Scientist: The target is mitochondrial glutaredoxin-2 from Pteriomorphia: MGLSSSRVPATLNHPQAKFVQQAVAQNCVVIFSKTTCPFCVQTKEIFRNLGIPYAAVELNNHPQGPEIQNYLADVTQARTVPRVFINGNCIGGASDTKTLHKSGQLLDLVGKCHNPQVEQVRS

The starting design is a 94-residue minibinder: SNFEVYVFPLAVARIGDNYIVKFNLIIVEGGFETSRPIYALMTKSDFKDFLEEFKKEVGDEEKAERIIDRLMLESEELKRRLLREYEEWRRRQQ

Backbone model:
Amino acid sequence: MGLSSSRVPATLNHPQAKFVQQAVAQNCVVIFSKTTCPFCVQTKEIFRNLGIPYAAVELNNHPQGPEIQNYLADVTQARTVPRVFINGNCIGGASDTKTLHKSGQLLDLVGKCHNPQVEQVRS
Amino acid sequence: SNFEVYVFPLAVARIGDNYIVKFNLIIVEGGFETSRPIYALMTKSDFKDFLEEFKKEVGDEEKAERIIDRLMLESEELKRRLLREYEEWRRRQQ
């Protein structure tokens, strides 16, 4: 997390902050996604083909999807999907993920995860 | 039901007379989807049965065979790495 010690984390003041914090703490890779988005599908395929575990929150099918998307817009400066987190840090969207994949850096970032990749097997 | 389960092969290693097959397990429930690797240790007979089922799922026998051929690990280093992944995964299941 890149916030300086002089700033209050935005996560303290939003209804969905705890949900997002928990998701990204419990999973090395979290993709905030919509099932109807081709870029989200492409992003999932990158991780699937590499055998990297992920959790995807499908905002269009989640009861609190719009609120989650609002929170993500506030903390990541982008409302678009996918919003991809690795090791608790937002790496961006589909184009950012593709760039990291092509350079081989995606595996490096995942390798730094402190979260057990297999402990979160529950829906 | 309330959820869907999908299993897709990711890598295959022949080790002696057996095969280790790595799969992507995808579980969808509500607005939540998880994807994680799972593994199967297969005898030659198990692998033959797996191939026949995979061909039915793909709906095109030659395409299914090409997919499996592309997933077959040829490097001994890659095979040993997959074996290590399998052994670690298996310990966590116990």

How does it sit?

Colleague: The structures are computed, and each outcome is a predicted shift in binding rather than a measurement. The binder's third strand runs alongside a target strand, with backbone hydrogen bonds from binder G31, E33 and S35 to target E58, A56 and Y54. E33 also forms salt bridges with K44 and R48 on a target helix and hydrogen-bonds to Y54, though it lies near the target's acidic E58. Binder F32 rests against A55 and V57, T34 against A55, and P37 against P53. From the binder's second strand, N24 and I26 lean on R48.

Scientist: What does F32I do?

Colleague: Predicted binding is much stronger. The phenylalanine lay against target A55 and V57, whereas isoleucine meets F19, H62 and V121. A branched aliphatic side chain suits a strand and may fit this largely nonpolar patch better than a flat ring. Binder N24 and I26 ease away from R48, but this mutant becomes the working design.

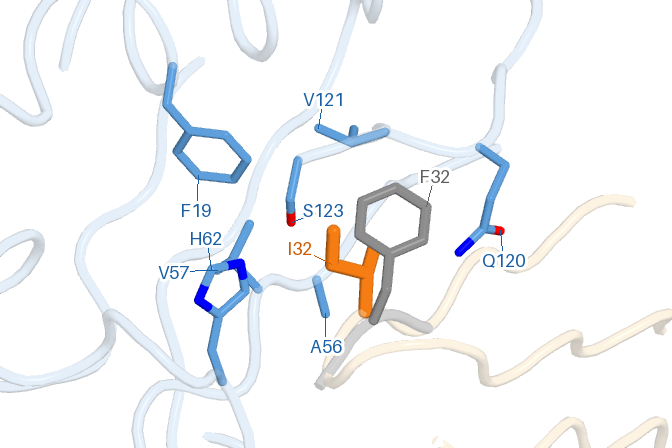
F32I near target F19, V57, H62 and V121, with the old side chain gray, the new one orange and target residues blue. Each close-up shows one of several predicted models, with close polar atoms joined by dashes; the discussion ignores those that don't recur across predictions.

Scientist: And E33D, next door?

Colleague: It is strongly disfavored by the calculation. The binder shifts to another pose, and aspartate keeps neither the salt bridges to target K44 and R48 nor the hydrogen bonds to Y54 and A56. The charge is unchanged, so the shorter reach is the likely problem.

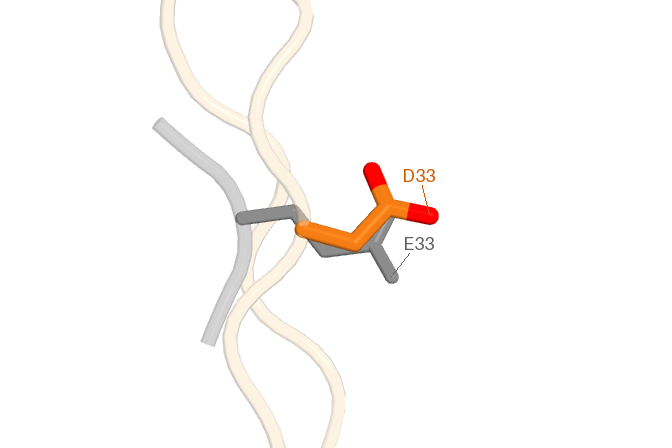
E33D, with the old binder laid onto the new pose and no target residue close enough to draw.

Scientist: What about N24Y/E29N in the second strand?

Colleague: The pair is predicted to be highly deleterious, and the binder can no longer be placed reliably. Beforehand, N24 only grazed target R48 and E29 grazed Q120, so lost contacts explain little. This mutant cannot tell us which change is responsible.

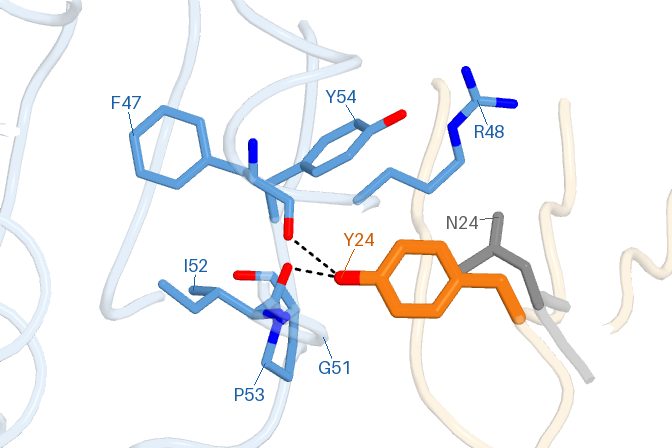
N24Y with target F47, R48, G51, P53 and Y54.

Scientist: Suppose we make I32V.

Colleague: That is predicted to be neutral. Valine gives up target F19 and H62 but keeps V121, touches V57 and makes a backbone hydrogen bond to Q120. A smaller branched hydrophobe apparently serves about as well. The working design keeps isoleucine.

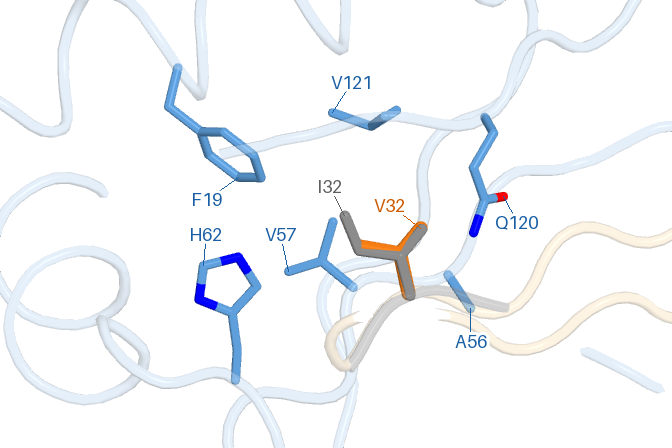
I32V among target F19, V57, H62, Q120 and V121.

Scientist: And I32T?

Colleague: Predicted binding is far weaker. The pose changes, and threonine holds no lasting contact where isoleucine met target F19, H62 and V121. Threonine is shaped much like valine, with a hydroxyl replacing a methyl, which suggests that this site needs nonpolar character as well as shape.

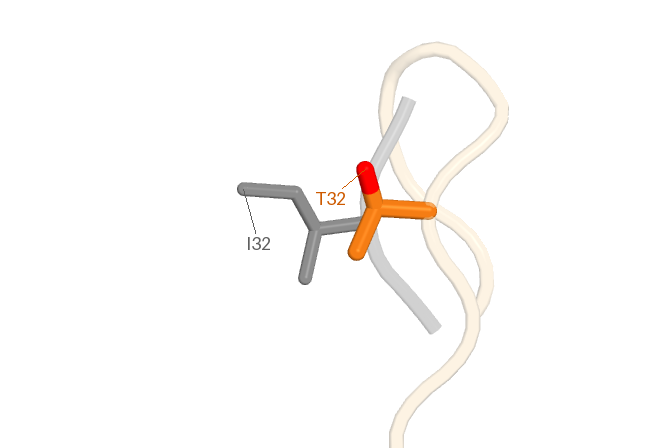
I32T, with the old binder overlaid on the new pose and no target residue within drawing range.

Scientist: How does E33Q fare?

Colleague: The calculation disfavors it heavily. Glutamine has glutamate's length but no charge for target K44 and R48. The binder again sits differently, and residue 33 loses its hold on the target. Taken with E33D, this implies that both charge and reach matter.

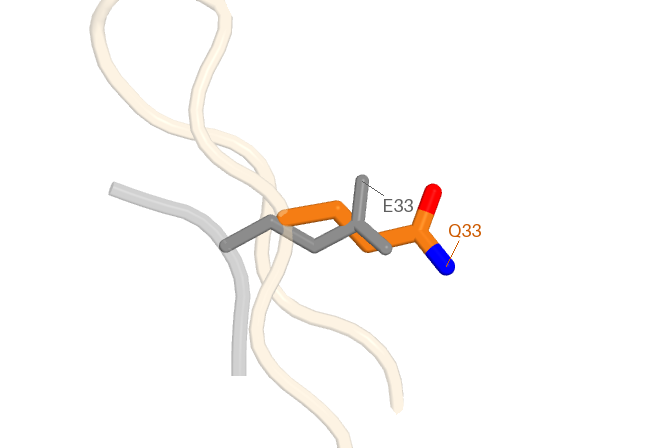
E33Q, with the old binder superposed on the new pose and no target residue near enough to show.

Scientist: Further along that strand, what happens with P37D?

Colleague: It is predicted to be severely deleterious, and no dependable binding arrangement emerges. The proline ring rested against target P53. Aspartate probably makes a poor partner for that nonpolar surface, and it also removes proline's restraint on the backbone.

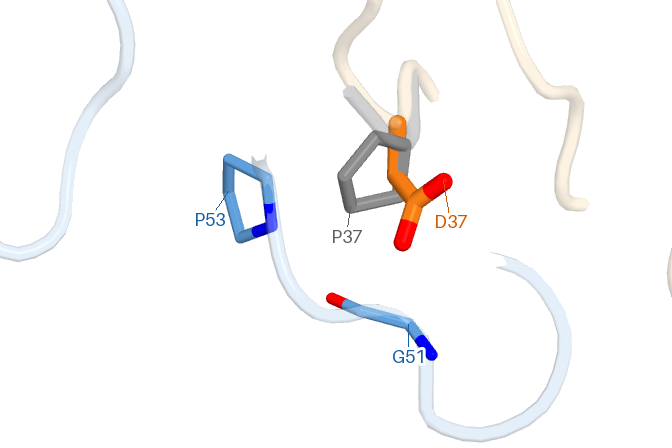
P37D laid onto the earlier design's pose, beside target G51 and P53.

Scientist: What does E29Y give?

Colleague: Predicted binding is essentially unchanged. Glutamate only brushed target Q120, and tyrosine finds no regular partner, so this position seems peripheral. E29 stays.

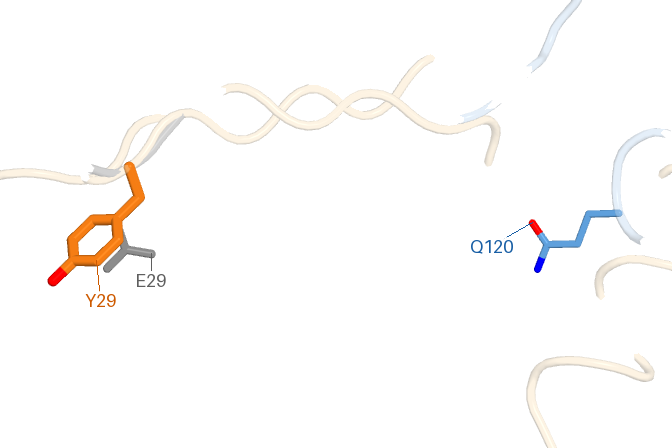
E29Y near target Q120.

Scientist: And I26E/I27F together?

Colleague: The combination is predicted to be neutral. Binder E26 turns a marginal contact with target R48 into a salt bridge, while F27 skims Q120 just as isoleucine did. The cost of taking water away from the charges may cancel the new attraction, or the changes may offset each other. Neither is kept.

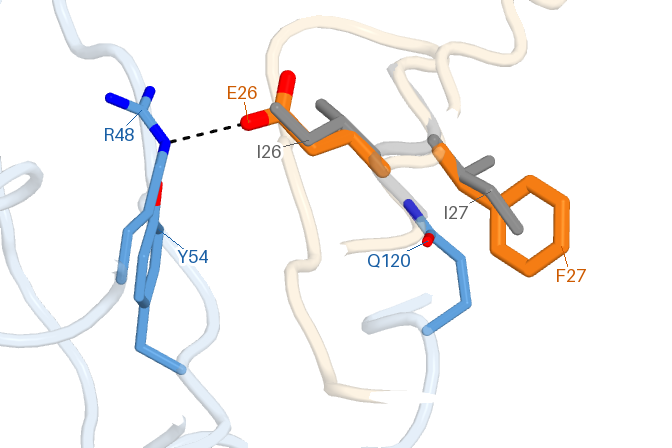
I26E/I27F with target R48, Y54 and Q120.

Scientist: What about F8D/R92K, in the first strand and third helix?

Colleague: This pair is favored by the calculation and joins the working design. Position 8 has no persistent target contact before or after, and K92 loses arginine's faint touch on target Q117. Elsewhere, binder N24 settles against R48 again. The contacts offer no clear explanation, and neither change can be credited alone.

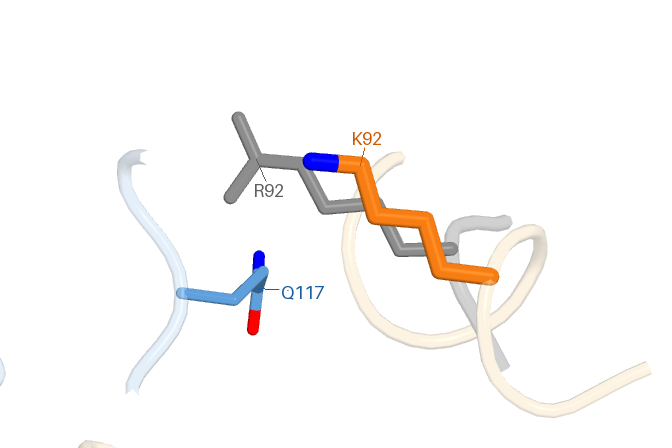
R92K near target Q117.

Scientist: How does N24R come out?

Colleague: Predicted binding is much weaker. In the working design, asparagine lies against target R48 and hydrogen-bonds to its backbone. Arginine still touches R48 but loses that bond and brings one positive charge up to another, which probably adds repulsion.

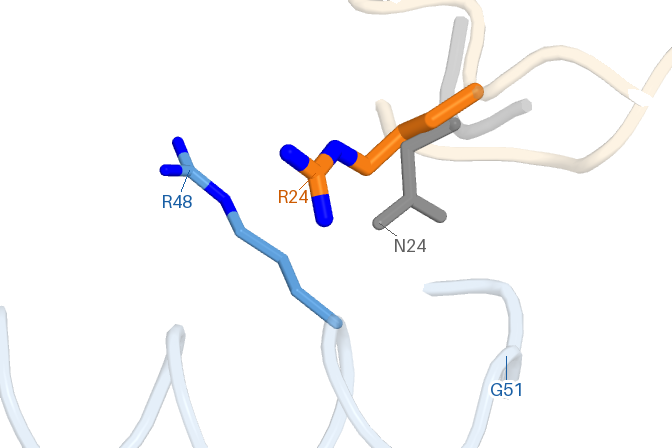
N24R beside target R48 and G51.

Scientist: And N24Y by itself?

Colleague: It is disfavored by the calculation, though less severely than N24R. Tyrosine lies against target R48 without the hydrogen bond to its backbone. Binder T34 gains a hydrogen bond and close contact with Q120, apparently too little to compensate. The small amide seems better suited here than a bulky ring.

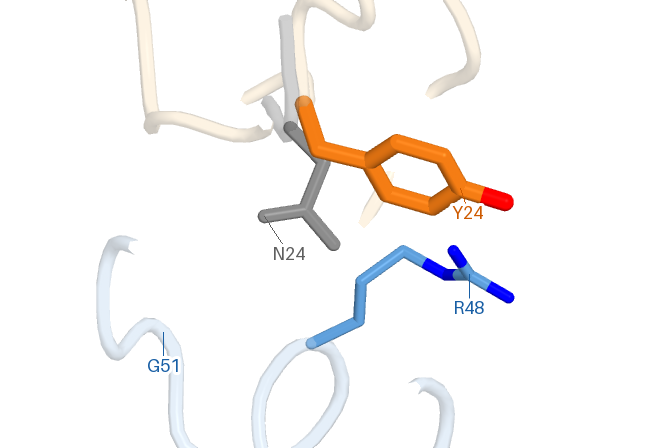
N24Y beside target R48 and G51.

Scientist: What is the effect of K22L, in the same strand?

Colleague: It is predicted to be highly beneficial, and the working design now carries it. The contacts don't show why: lysine hardly reached target G51, leucine has no consistent partner, and binder N24 lies less closely against R48. Removing a positive charge near the target's basic helix might help, as might steadying the binder's sheet, but both ideas are conjecture.

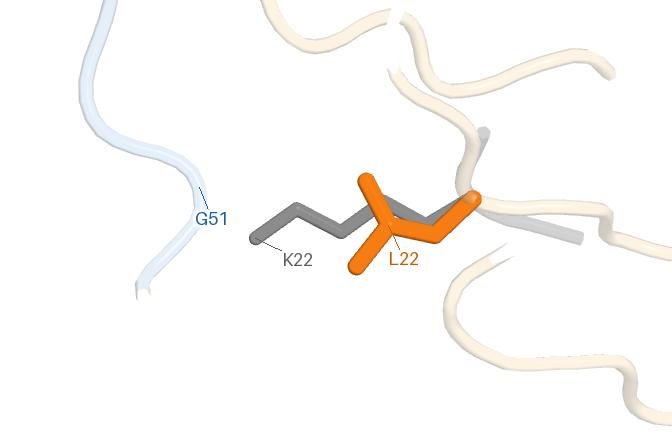
K22L near target G51.

Scientist: With those changes in place, what about I32F?

Colleague: Predicted binding falls sharply. Isoleucine was nestled against target F19 and H62, and with phenylalanine restored, the binder's placement becomes uncertain. That agrees with the earlier preference for a branched aliphatic residue over the ring.

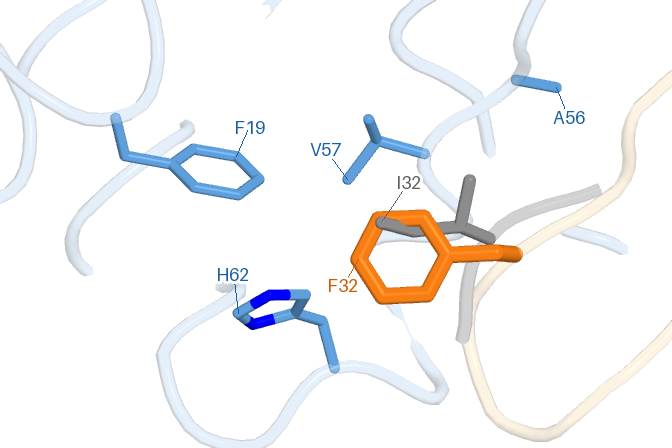
I32F with target F19, A56, V57 and H62.

Scientist: And L10Y in the first strand?

Colleague: The calculation strongly disfavors it. Leucine sat just within reach of target R48, N49 and G51, while tyrosine presses against G51. Binder D8 gains a salt bridge with R48, and N24 moves against R48 too, so the added contacts don't account for the loss. Perhaps the larger ring crowds the end of the target helix.

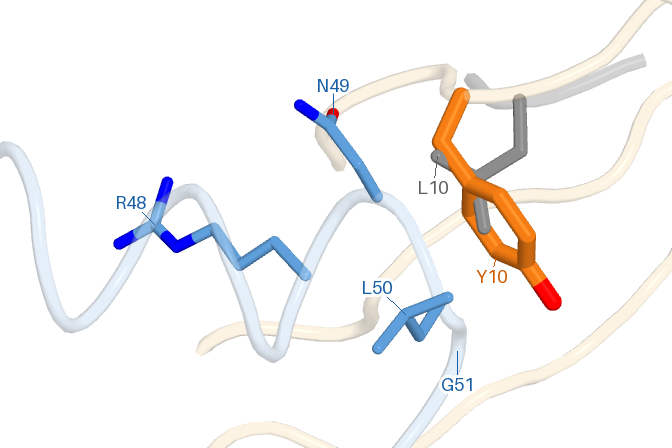
L10Y next to target R48, N49, L50 and G51.

Scientist: What does G30L do in the loop before the third strand?

Colleague: It is predicted to be deleterious. Glycine lightly touched target H62 and P63, and leucine touches N61 and H62 just as lightly. The turn may need glycine's backbone freedom to position binder G31 opposite target E58.

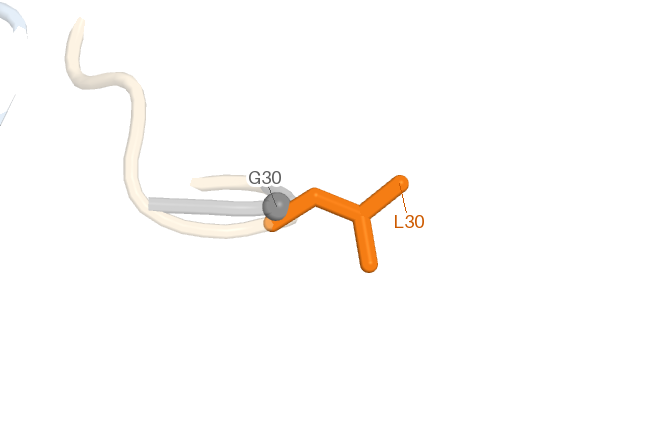
G30L, with no target residue close enough to be drawn.

Scientist: How about V21I/I32F?

Colleague: Predicted binding is far weaker, with no trustworthy placement of the binder. V21 had no stable target contact, whereas I32 met target F19 and H62. I32F behaves similarly alone, so it could explain the result, and V21I evidently does not rescue it.

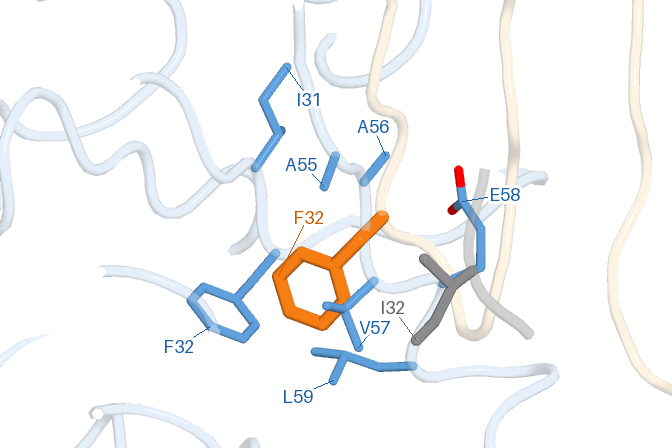
Binder change I32F laid onto the earlier design's pose, near the target's own I31, F32 and A55 through L59.

Scientist: And N24I/I26V?

Colleague: That mutant is strongly disfavored by the calculation. Binder N24 hydrogen-bonded to the backbone of target R48, and I26 rested against the same residue. Both replacements make only glancing contact with it. Isoleucine's side chain cannot form that bond and valine has less reach, so either could contribute.

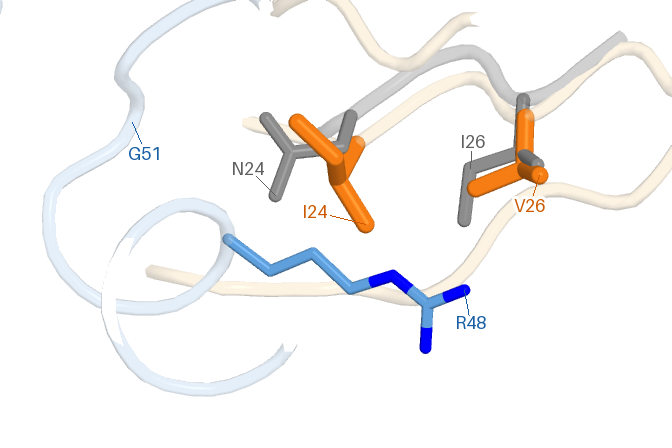
N24I/I26V near target R48 and G51.

Scientist: What happens with D8P?

Colleague: It is predicted to be very deleterious. Aspartate only skirted target R48, and proline makes no lasting contact. Binder N24 also loses its hydrogen bond and I26 its contact with R48, although I32 gains target V57 and R36 gains P53. Proline lacks a backbone NH and may distort the first strand, shifting the neighboring one.

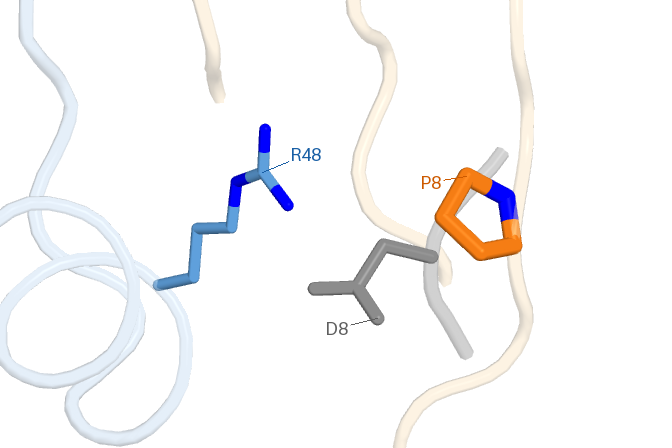
D8P near target R48.

Scientist: Which design comes out best overall?

Colleague: The working design, with F8D/K22L/F32I/R92K. Its predicted binding is much stronger than the start's, and its interface is modelled with confidence. Its sequence is: SNFEVYVDPLAVARIGDNYIVLFNLIIVEGGIETSRPIYALMTKSDFKDFLEEFKKEVGDEEKAERIIDRLMLESEELKRRLLREYEEWRRKQQ

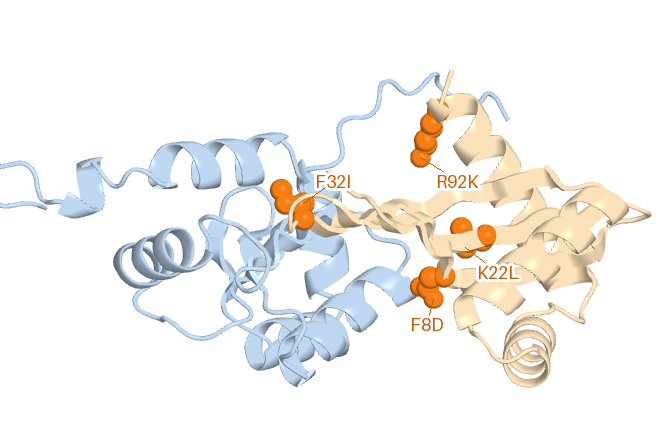
The final complex, with the target pale blue, the binder pale orange and side chains that differ from the start as orange spheres.

Scientist: So what does this target want from a binder?

Colleague: The predictions favor a strand that pairs with target Y54, A56 and E58 through the backbone of binder positions 35, 33 and 31. Position 33 needs glutamate's length and charge to engage target K44 and R48. Position 32 wants a branched hydrophobe, either isoleucine against target F19 and H62 or valine. Binder T34 covers target A55, and proline at 37 suits G51 and P53. Beside target R48, asparagine is preferred at 24 for its hydrogen bond to the backbone, with I26 alongside.

Away from those main contacts, the predictions favor leucine at 22, glycine at 30, and D8 with K92 as a pair, for less certain reasons. They argue against shortening or neutralizing E33, phenylalanine or threonine at 32, arginine or tyrosine at 24, aspartate at 37, tyrosine at 10 and proline at 8. Even an added salt bridge to target R48 does not guarantee stronger predicted binding.